# Designing an antibody Fv against a DsrE family protein

The site on this DsrE family protein from Alphaproteobacteria posed a problem of mixed chemistry. Arginines and lysines lay close to acidic residues, so a charge that suited one neighbor could repel the next. Elsewhere, glycine, alanine and serine offered little side chain to grip.

Target sequence: MHPAQDLANLPDPSLRYRVAFEITRAANDTGQVNPALDRVARFINLLGAAGVRPDPGDIVVVMHGPATPSILRDAAYETRFHQANPNSGLIAKLQQAGVAIHVCSFALANQRIERDEVAKGVTIDLAAMVTLANLQLKGWALIL

Starting Fv: VH: EVQLVESGGGLVQPGGSLRLSCAASGFSIRYNDMHWVRQAPGKGLEWVAAILVRSDLTYYADSVKGRFTISADTSKNTAYLQMNSLRAEDTAVYYCSREGDTVGLDVWGQGTLVTVSS VL: DIQMTQSPSSLSASVGDRVTITCRASQDIYYDAAWYQQKPGKAPKLLIYSADRLQSGVPSRFSGSRSGTDFTLTISSLQPEDFATYYCQQGRTYPDTFGQGTKVEIK

Computed backbone of the complex, before any changes:
Amino acid sequence: MHPAQDLANLPDPSLRYRVAFEITRAANDTGQVNPALDRVARFINLLGAAGVRPDPGDIVVVMHGPATPSILRDAAYETRFHQANPNSGLIAKLQQAGVAIHVCSFALANQRIERDEVAKGVTIDLAAMVTLANLQLKGWALIL
Amino acid sequence: EVQLVESGGGLVQPGGSLRLSCAASGFSIRYNDMHWVRQAPGKGLEWVAAILVRSDLTYYADSVKGRFTISADTSKNTAYLQMNSLRAEDTAVYYCSREGDTVGLDVWGQGTLVTVSS
Amino acid sequence: DIQMTQSPSSLSASVGDRVTITCRASQDIYYDAAWYQQKPGKAPKLLIYSADRLQSGVPSRFSGSRSGTDFTLTISSLQPEDFATYYCQQGRTYPDTFGQGTKVEIK
Repeated sequence: MHPAQDLANLPDPSLRYRVAFEITRAANDTGQVNPALDRVARFINLLGAAGVRPDPGDIVVVMHGPATPSILRDAAYETRFHQANPNSGLIAKLQQAGVAIHVCSFALANQRIERDEVAKGVTIDLAAMVTLANLQLKGWALIL
Repeated sequence: EVQLVESGGGLVQPGGSLRLSCAASGFSIRYNDMHWVRQAPGKGLEWVAAILVRSDLTYYADSVKGRFTISADTSKNTAYLQMNSLRAEDTAVYYCSREGDTVGLDVWGQGTLVTVSS
Repeated sequence: DIQMTQSPSSLSASVGDRVTITCRASQDIYYDAAWYQQKPGKAPKLLIYSADRLQSGVPSRFSGSRSGTDFTLTISSLQPEDFATYYCQQGRTYPDTFGQGTKVEIK
């Protein structure tokens, strides 16, 4: 098995990693951490292992579709699913790492989620498609 | 029924240490954020530190970073503030407070006075 | 760090008056603001959470609002028991920060 320095396309310290993650898929189980959110943390850890530290706001998560309940506060999640939100700790860790977490207002409306049911520090945008378009036009890379 | 009780305040010399306790009853600190907020005599409120107990993540005001350590013991339902290298400007009433899922400190203790004076 | 600039620093009003206290955030904090009342010798009490939500057990004469980075606490009809100091707070980004306070005096 080759050491990591023998692998292609390692994290590049000369790049500024401005990356948007579009997250739409729910976990298979309401008690499970959303694997797509976990993947954002893994990406940050991979950059960190190579000494790459994104600035606050450089990594953006855009939540919509069936994934939307992942960013509910615990009380709101409890009301809907009869358990605390399994993603709450991961969301806090991502935010401490400087990740900006956004959610689509149409996704909230479709699922009858009120503004005060959304987790602390999560930004409610007009629409995920506008957010993603704006970010890409400003030079953010997109990961699905 | 929901209550926070601070203890451990007192008179201490500059450079000394003190450990504050915040005992919670009527709720579990495990699923809450716990905060310390202080108020110098005749002054306004100053946020000091927070612990997101579920995540074991901690945050500090710049004025106390490196000197103060916030912690939580869920088995005792108690939060702590370890204060080292105390200075005269740390003299204040120290409040423990709870923040749930929404922005706002909805439960406060009575406060404990810390006086740093030679 | 986000600064909360609160005004006025003090005011005097009569029972029944409408009182307005304003707090400006130094950058966008969305709705992540709260308002507290503190009486002498007492701990602060939460009045308004998430910028414009009334805390349980708080009289309905208290209300909060947001316009951009400007946040307002309104007391629609001041009562004698509303003599206190009021603080705004942002909770968007650590470190959390408080406004400097507004002392409300009853004429």

All structures here were modelled, and every stated effect on binding came from a calculation on the interface, not from an experiment. Heavy- and light-chain residues carry the prefixes H: and L:, target residues carry none, and numbering is sequential along each chain. Each trial was built on and compared with the template, the best design up to that point.

In the starting model, H:Arg54 formed a salt bridge with Asp74, H:Glu99 with Lys120, L:Asp52 with Arg115 and L:Arg53 with Asp116.

## Trial 1: tyrosine in place of H:Arg54, glutamate in place of H:Asp101, phenylalanine in place of L:Asp96

These changes to CDR-H2, CDR-H3 and CDR-L3 were predicted to be severely damaging and were discarded. The variant could not be placed reliably on the target. In the template, H:Arg54 had paired with Asp74, H:Asp101 had lain against Arg73 and Asp74 while hydrogen-bonding to the Ala75 backbone, and L:Asp96 had grazed Lys120. Removing charges that complemented the target may have hurt, but no single change could be blamed.

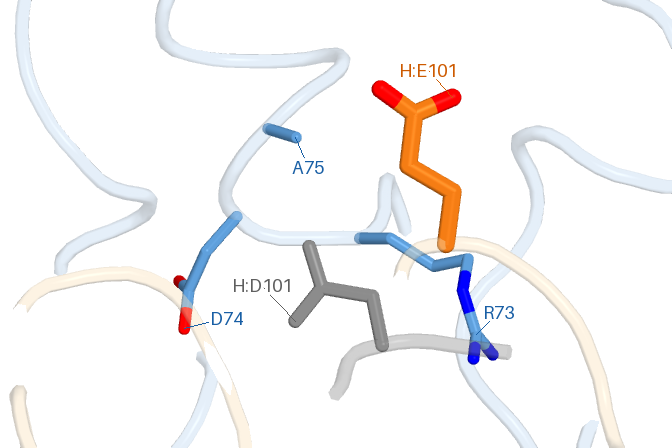
Glutamate (orange, new) in place of H:Asp101 (gray, old), with target residues Arg73, Asp74 and Ala75 in blue. Throughout, dashed lines are the polar contacts of just the one model drawn; some don't hold up in repeat predictions, and the text doesn't count them.

## Trial 2: phenylalanine in place of H:Ser55

With phenylalanine at this CDR-H2 position, the design outperformed the template in silico by a wide margin and replaced it. Serine had only skimmed Gly89, Ala92 and Lys93, whereas the ring rested on Ser88, Gly89 and Ala92. Such small residues leave a helix surface exposed, and a flat ring probably covered it well. The light chain also adjusted, with L:Tyr30 leaving Arg115 for Thr123 and Ile124.

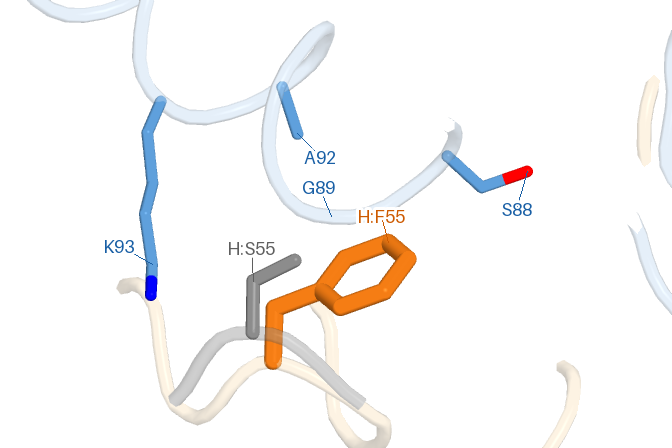
Phenylalanine in place of H:Ser55, shown with Ser88, Gly89, Ala92 and Lys93.

## Trial 3: aspartate in place of L:Tyr94

Aspartate in CDR-L3 was predicted to be tolerated, without a gain, so the template stood. The tyrosine had by then only a marginal contact with Lys120, and the aspartate found no lasting partner. Simply putting an acid near the lysine did not produce a salt bridge.

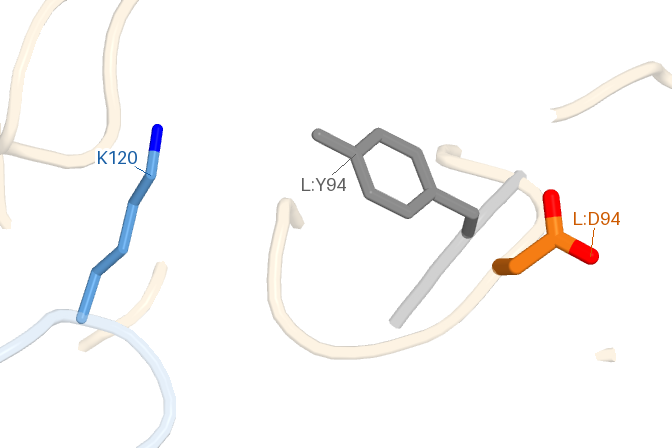
Aspartate in place of L:Tyr94, shown with Lys120.

## Trial 4: threonine in place of H:Phe55, glutamine in place of L:Tyr31, histidine in place of L:Asp32

This combination of CDR-H2 and CDR-L1 changes underperformed badly in silico and was dropped. No dependable model of the complex emerged. H:Phe55 had covered the helix around Gly89, L:Tyr31 had leaned on Arg115, and L:Asp32 had just reached Gly121. Losing aromatic packing on both chains was a plausible cause, though the individual effects were not separated.

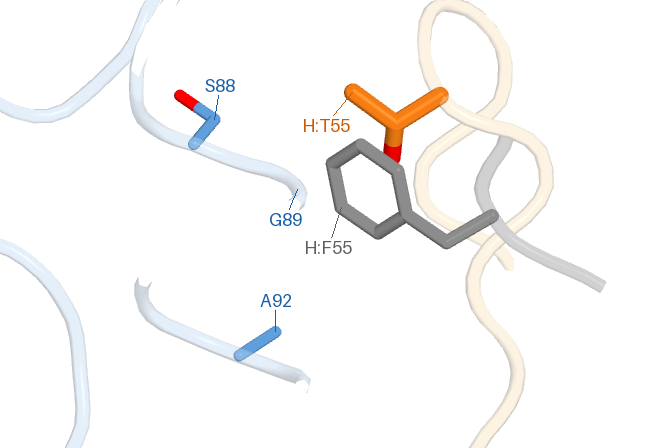
Threonine in place of H:Phe55, shown with Ser88, Gly89 and Ala92.

## Trial 5: tryptophan in place of H:Phe55

The larger CDR-H2 ring was predicted to be advantageous and entered the template. Tryptophan kept the contact with Ser88 and Gly89, traded Ala92 for Pro86, and hydrogen-bonded to Ser88. Next door, H:Arg54 gained a hydrogen bond to the Asn85 backbone. The indole probably suited this patch because it joined a broad face to a hydrogen-bond donor, which phenylalanine's side chain lacks.

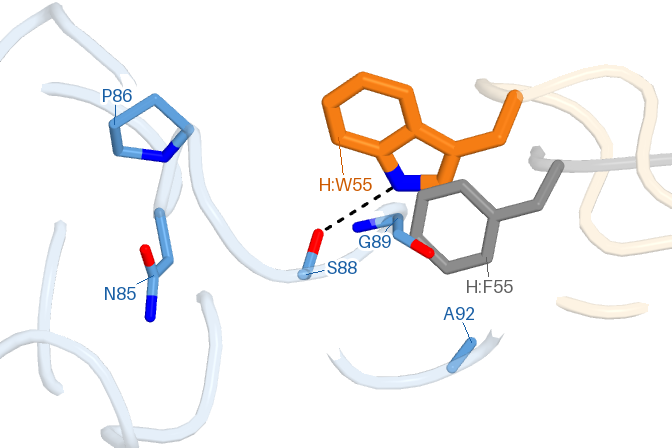
Tryptophan in place of H:Phe55, shown with Asn85, Pro86, Ser88, Gly89 and Ala92.

## Trial 6: proline in place of H:Val103

Proline in CDR-H3 underperformed in silico, and the template kept its valine. Valine had sat against Lys120, while proline lay against Arg73. Nearby, H:Asp101 lost its packing and backbone hydrogen bond with Arg73, although it gained packing on Ala75. Proline restricts backbone geometry and may have reshaped the loop at a net cost in this sequence context.

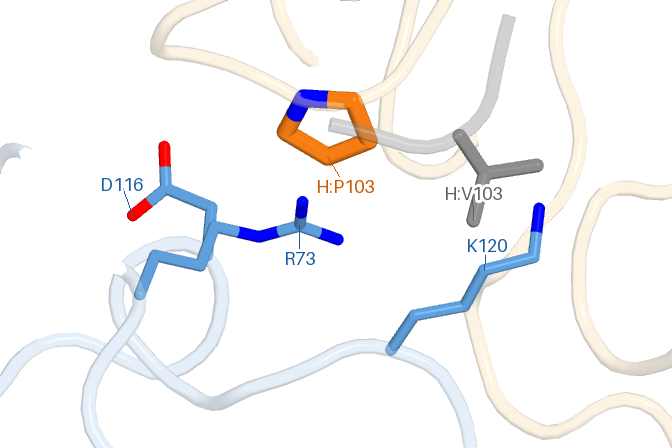
Proline in place of H:Val103, shown with Arg73, Asp116 and Lys120.

## Trial 7: glutamate in place of H:Asp33, glutamine in place of L:Tyr30

Together, these CDR-H1 and CDR-L1 changes outperformed the template in silico, and both were carried forward. H:Asp33 had made no persistent contact, but glutamate, longer by a methylene, formed a salt bridge with Lys120. L:Gln30 kept the tyrosine's packing on Thr123 but not on Ile124. H:Asp101 also lost its close approach to the like-charged Asp74. Better charge pairing was a reasonable explanation, although neither change was tested alone.

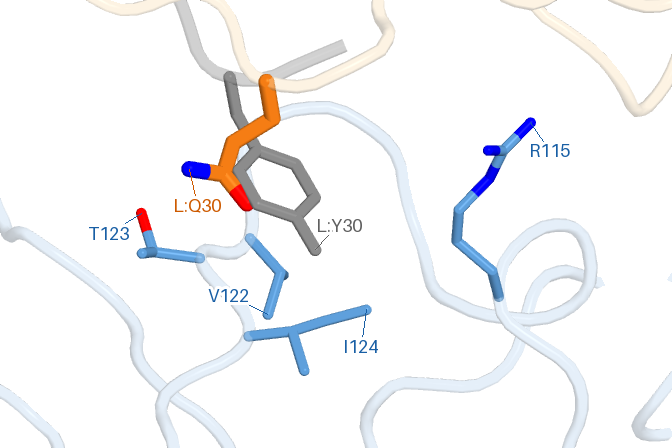
Glutamine in place of L:Tyr30, shown with Arg115, Val122, Thr123 and Ile124.

## Trial 8: lysine in place of H:Thr102, proline in place of H:Val103, leucine in place of L:Ala33

Predicted to be advantageous, this set of CDR-H3 and CDR-L1 changes became part of the template. H:Pro103 exchanged valine's contact with Lys120 for packing against Arg73 and Asp116. H:Lys102 only brushed those residues, much as threonine had brushed Arg73, and neither alanine nor leucine at L:33 engaged the target. Around them, H:Glu99 gained a salt bridge with Arg73, the framework residue L:Tyr49 settled against Asp116, and H:Arg54 hydrogen-bonded to Ser88.

Proline alone had fared worse in trial 6. Its value therefore seemed to depend on the surrounding sequence, which now also included H:Glu33 at Lys120, but the gain could not be assigned to any one change.

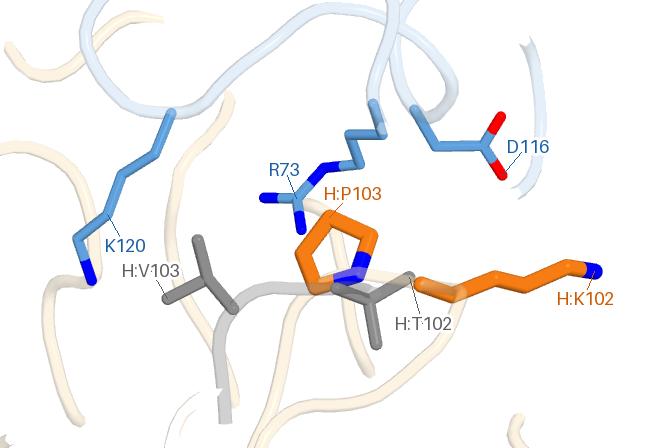
Proline in place of H:Val103 and lysine in place of H:Thr102, shown with Arg73, Asp116 and Lys120.

## Trial 9: isoleucine in place of H:Pro103

Isoleucine at this CDR-H3 position was predicted to be damaging, so proline stayed. Like the earlier valine, it lay against Lys120 rather than Arg73 and Asp116. The H:Glu99 salt bridge with Arg73 disappeared, as did the L:Tyr49 contact with Asp116. This suggested that, in this template, proline held the loop in a shape that supported those interactions.

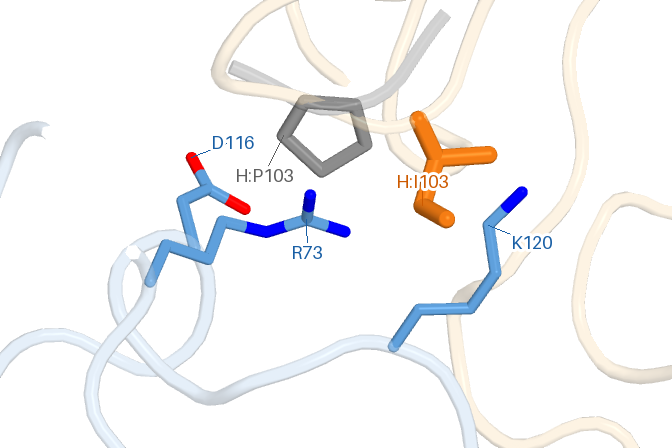
Isoleucine in place of H:Pro103, shown with Arg73, Asp116 and Lys120.

## Trial 10: threonine in place of H:Trp55

The threonine variant of CDR-H2 underperformed in silico and was set aside. It still touched Gly89 but lost tryptophan's packing and hydrogen bond with Ser88. Like the original serine, it was probably too small to cover this part of the helix.

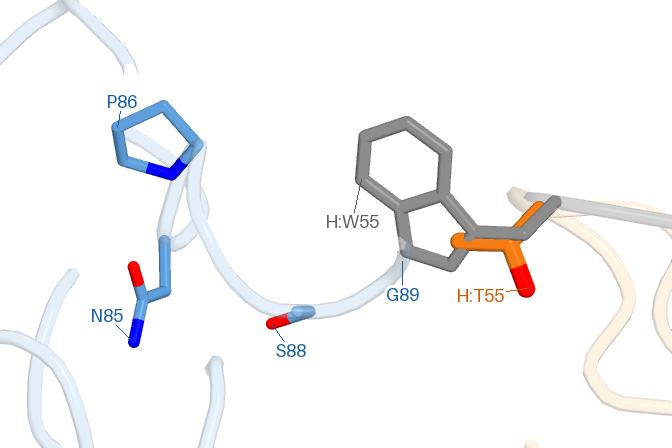
Threonine in place of H:Trp55, shown with Asn85, Pro86, Ser88 and Gly89.

## Trial 11: threonine in place of L:Tyr94

Threonine in CDR-L3 left predicted binding essentially unchanged and was not adopted. Tyrosine had rested against Lys120 in this template, whereas threonine made no stable contact. Together with trial 3, this implied that the ring contributed little.

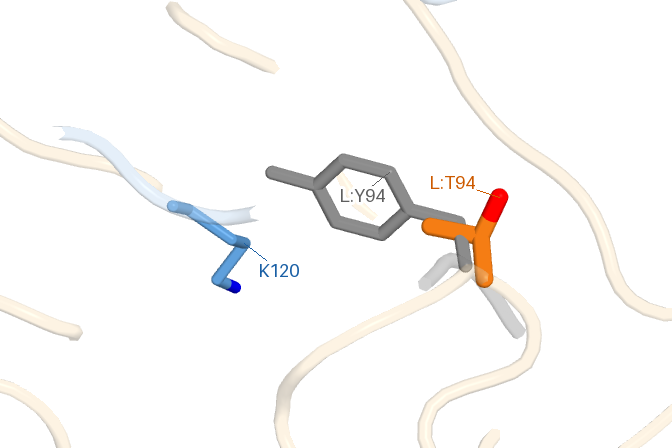
Threonine in place of L:Tyr94, shown with Lys120.

## Trial 12: phenylalanine in place of H:Glu99, arginine in place of L:Tyr31

The calculation found this pair of CDR-H3 and CDR-L1 changes damaging, and neither was kept. H:Glu99 had formed salt bridges with Arg73 and Lys120, which phenylalanine merely grazed. L:Arg31 lay against Arg115 as tyrosine had, but brought positive charges together. Either change, or both, could have worsened the electrostatic match. H:Arg54 also lost its contacts with Ala84 and Ser88.

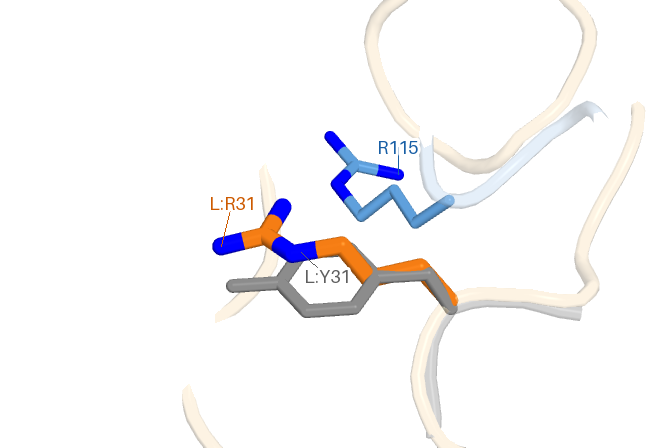
Arginine in place of L:Tyr31, shown with Arg115.

## Trial 13: lysine in place of L:Arg92

This conservative CDR-L3 change was predicted to be tolerated, leaving the template as it was. Lysine preserved the packing on Gly121 and the hydrogen bond to Thr123. It gave up arginine's packing on Thr123 and hydrogen bonds to the Gly121 and Val122 backbone, while L:Gln30 gained contact with Ile124. The lost bonds were apparently either minor or compensated.

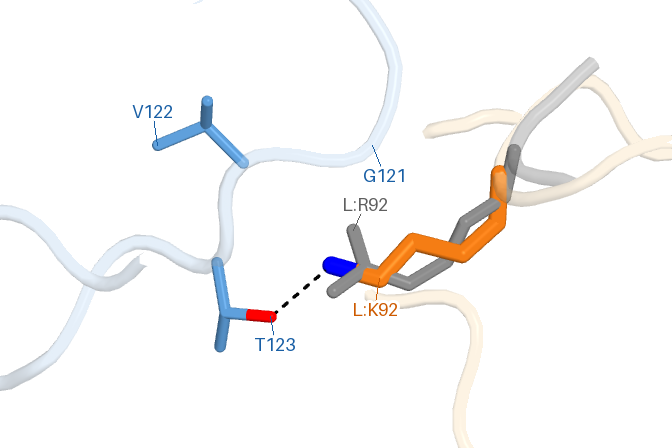
Lysine in place of L:Arg92, shown with Gly121, Val122 and Thr123.

## Trial 14: phenylalanine in place of H:Tyr31, asparagine in place of H:Arg54, leucine in place of L:Asp52

With these changes in CDR-H1, CDR-H2 and CDR-L2, the design heavily underperformed in silico and was not retained. H:Phe31 kept the contact with Ala84 and added Glu78. H:Asn54, however, scarcely reached Ala84 and lost arginine's salt bridge with Asp74 and hydrogen bonds to Ser88 and the Asn85 backbone. L:Leu52 lost aspartate's salt bridge with Arg115. The missing charge pairs were the likeliest cause, and a new hydrogen bond from H:Trp55 to Asp74 did not make up the difference.

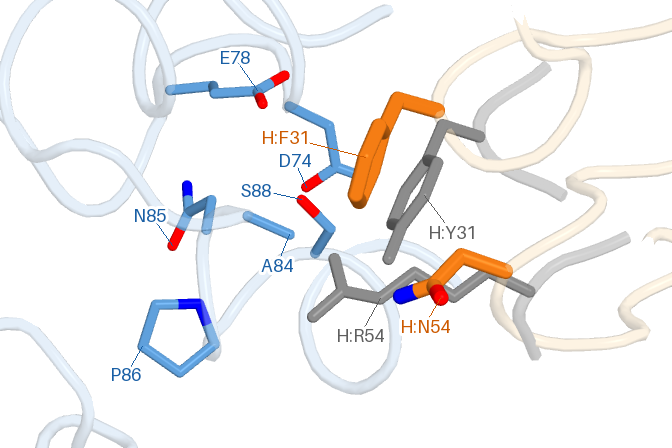
Asparagine in place of H:Arg54 and phenylalanine in place of H:Tyr31, shown with Asp74, Glu78, Ala84, Asn85, Pro86 and Ser88.

## Trial 15: asparagine in place of H:Tyr59, isoleucine in place of L:Tyr49, tyrosine in place of L:Arg92

Changing CDR-H2, the light framework and CDR-L3 in this way was predicted to be damaging, and the template remained. H:Tyr59 had lain against Gln96 and L:Tyr49 against Asp116, and their smaller replacements hardly reached those partners. L:Tyr92 still contacted Gly121 and hydrogen-bonded to Thr123, but lost arginine's bond to Val122. Reduced aromatic packing may explain the result, though the changes were not isolated.

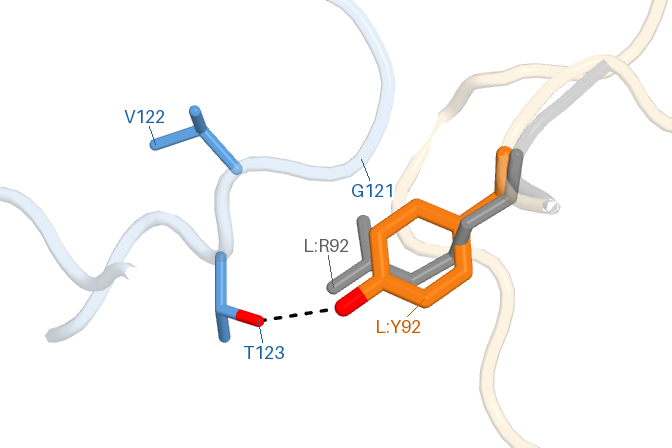
Tyrosine in place of L:Arg92, shown with Gly121, Val122 and Thr123.

## The final design

The best design was the template from trial 8, which far outperformed the starting Fv in silico and had a confidently modelled interface. It carried H:Glu33, H:Trp55, H:Lys102, H:Pro103, L:Gln30 and L:Leu33.

Final Fv: VH: EVQLVESGGGLVQPGGSLRLSCAASGFSIRYNEMHWVRQAPGKGLEWVAAILVRWDLTYYADSVKGRFTISADTSKNTAYLQMNSLRAEDTAVYYCSREGDKPGLDVWGQGTLVTVSS VL: DIQMTQSPSSLSASVGDRVTITCRASQDIQYDLAWYQQKPGKAPKLLIYSADRLQSGVPSRFSGSRSGTDFTLTISSLQPEDFATYYCQQGRTYPDTFGQGTKVEIK

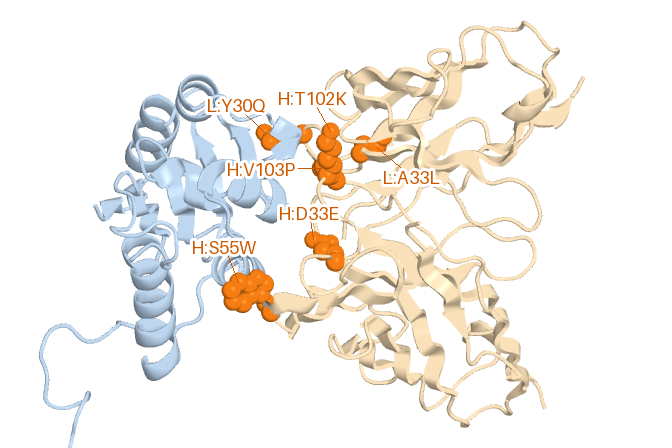
The final complex, with the target in pale blue, the binder in pale orange and the side chains that differ from the start as orange spheres.

## What the predictions favored at this site

The clearest preference was for a large aromatic at H:55, ideally tryptophan, over Ser88 and Gly89. Proline at H:103, against Arg73 and Asp116, was favored only in the later sequence context.

The best model also matched the target's charges locally. H:Glu33, H:Glu99 and L:Asp96 surrounded Lys120, H:Glu99 also reached Arg73, and L:Asp52 met Arg115. In the opposite sense, H:Arg54 paired with Asp74, and L:Arg53 with Glu114 and Asp116. Tyrosines at H:59, L:31 and L:49 covered Gln96, Arg115 and Asp116. Support for these charges and tyrosines came from modelled contacts and combined changes, so their individual worth remained uncertain. L:94 was permissive, and L:92 accepted either arginine or lysine.

The predictions argued against small side chains at H:55 and, less directly, against removing the charges at H:54, H:99 or L:52, shrinking those tyrosines, or adding positive charge beside Arg115.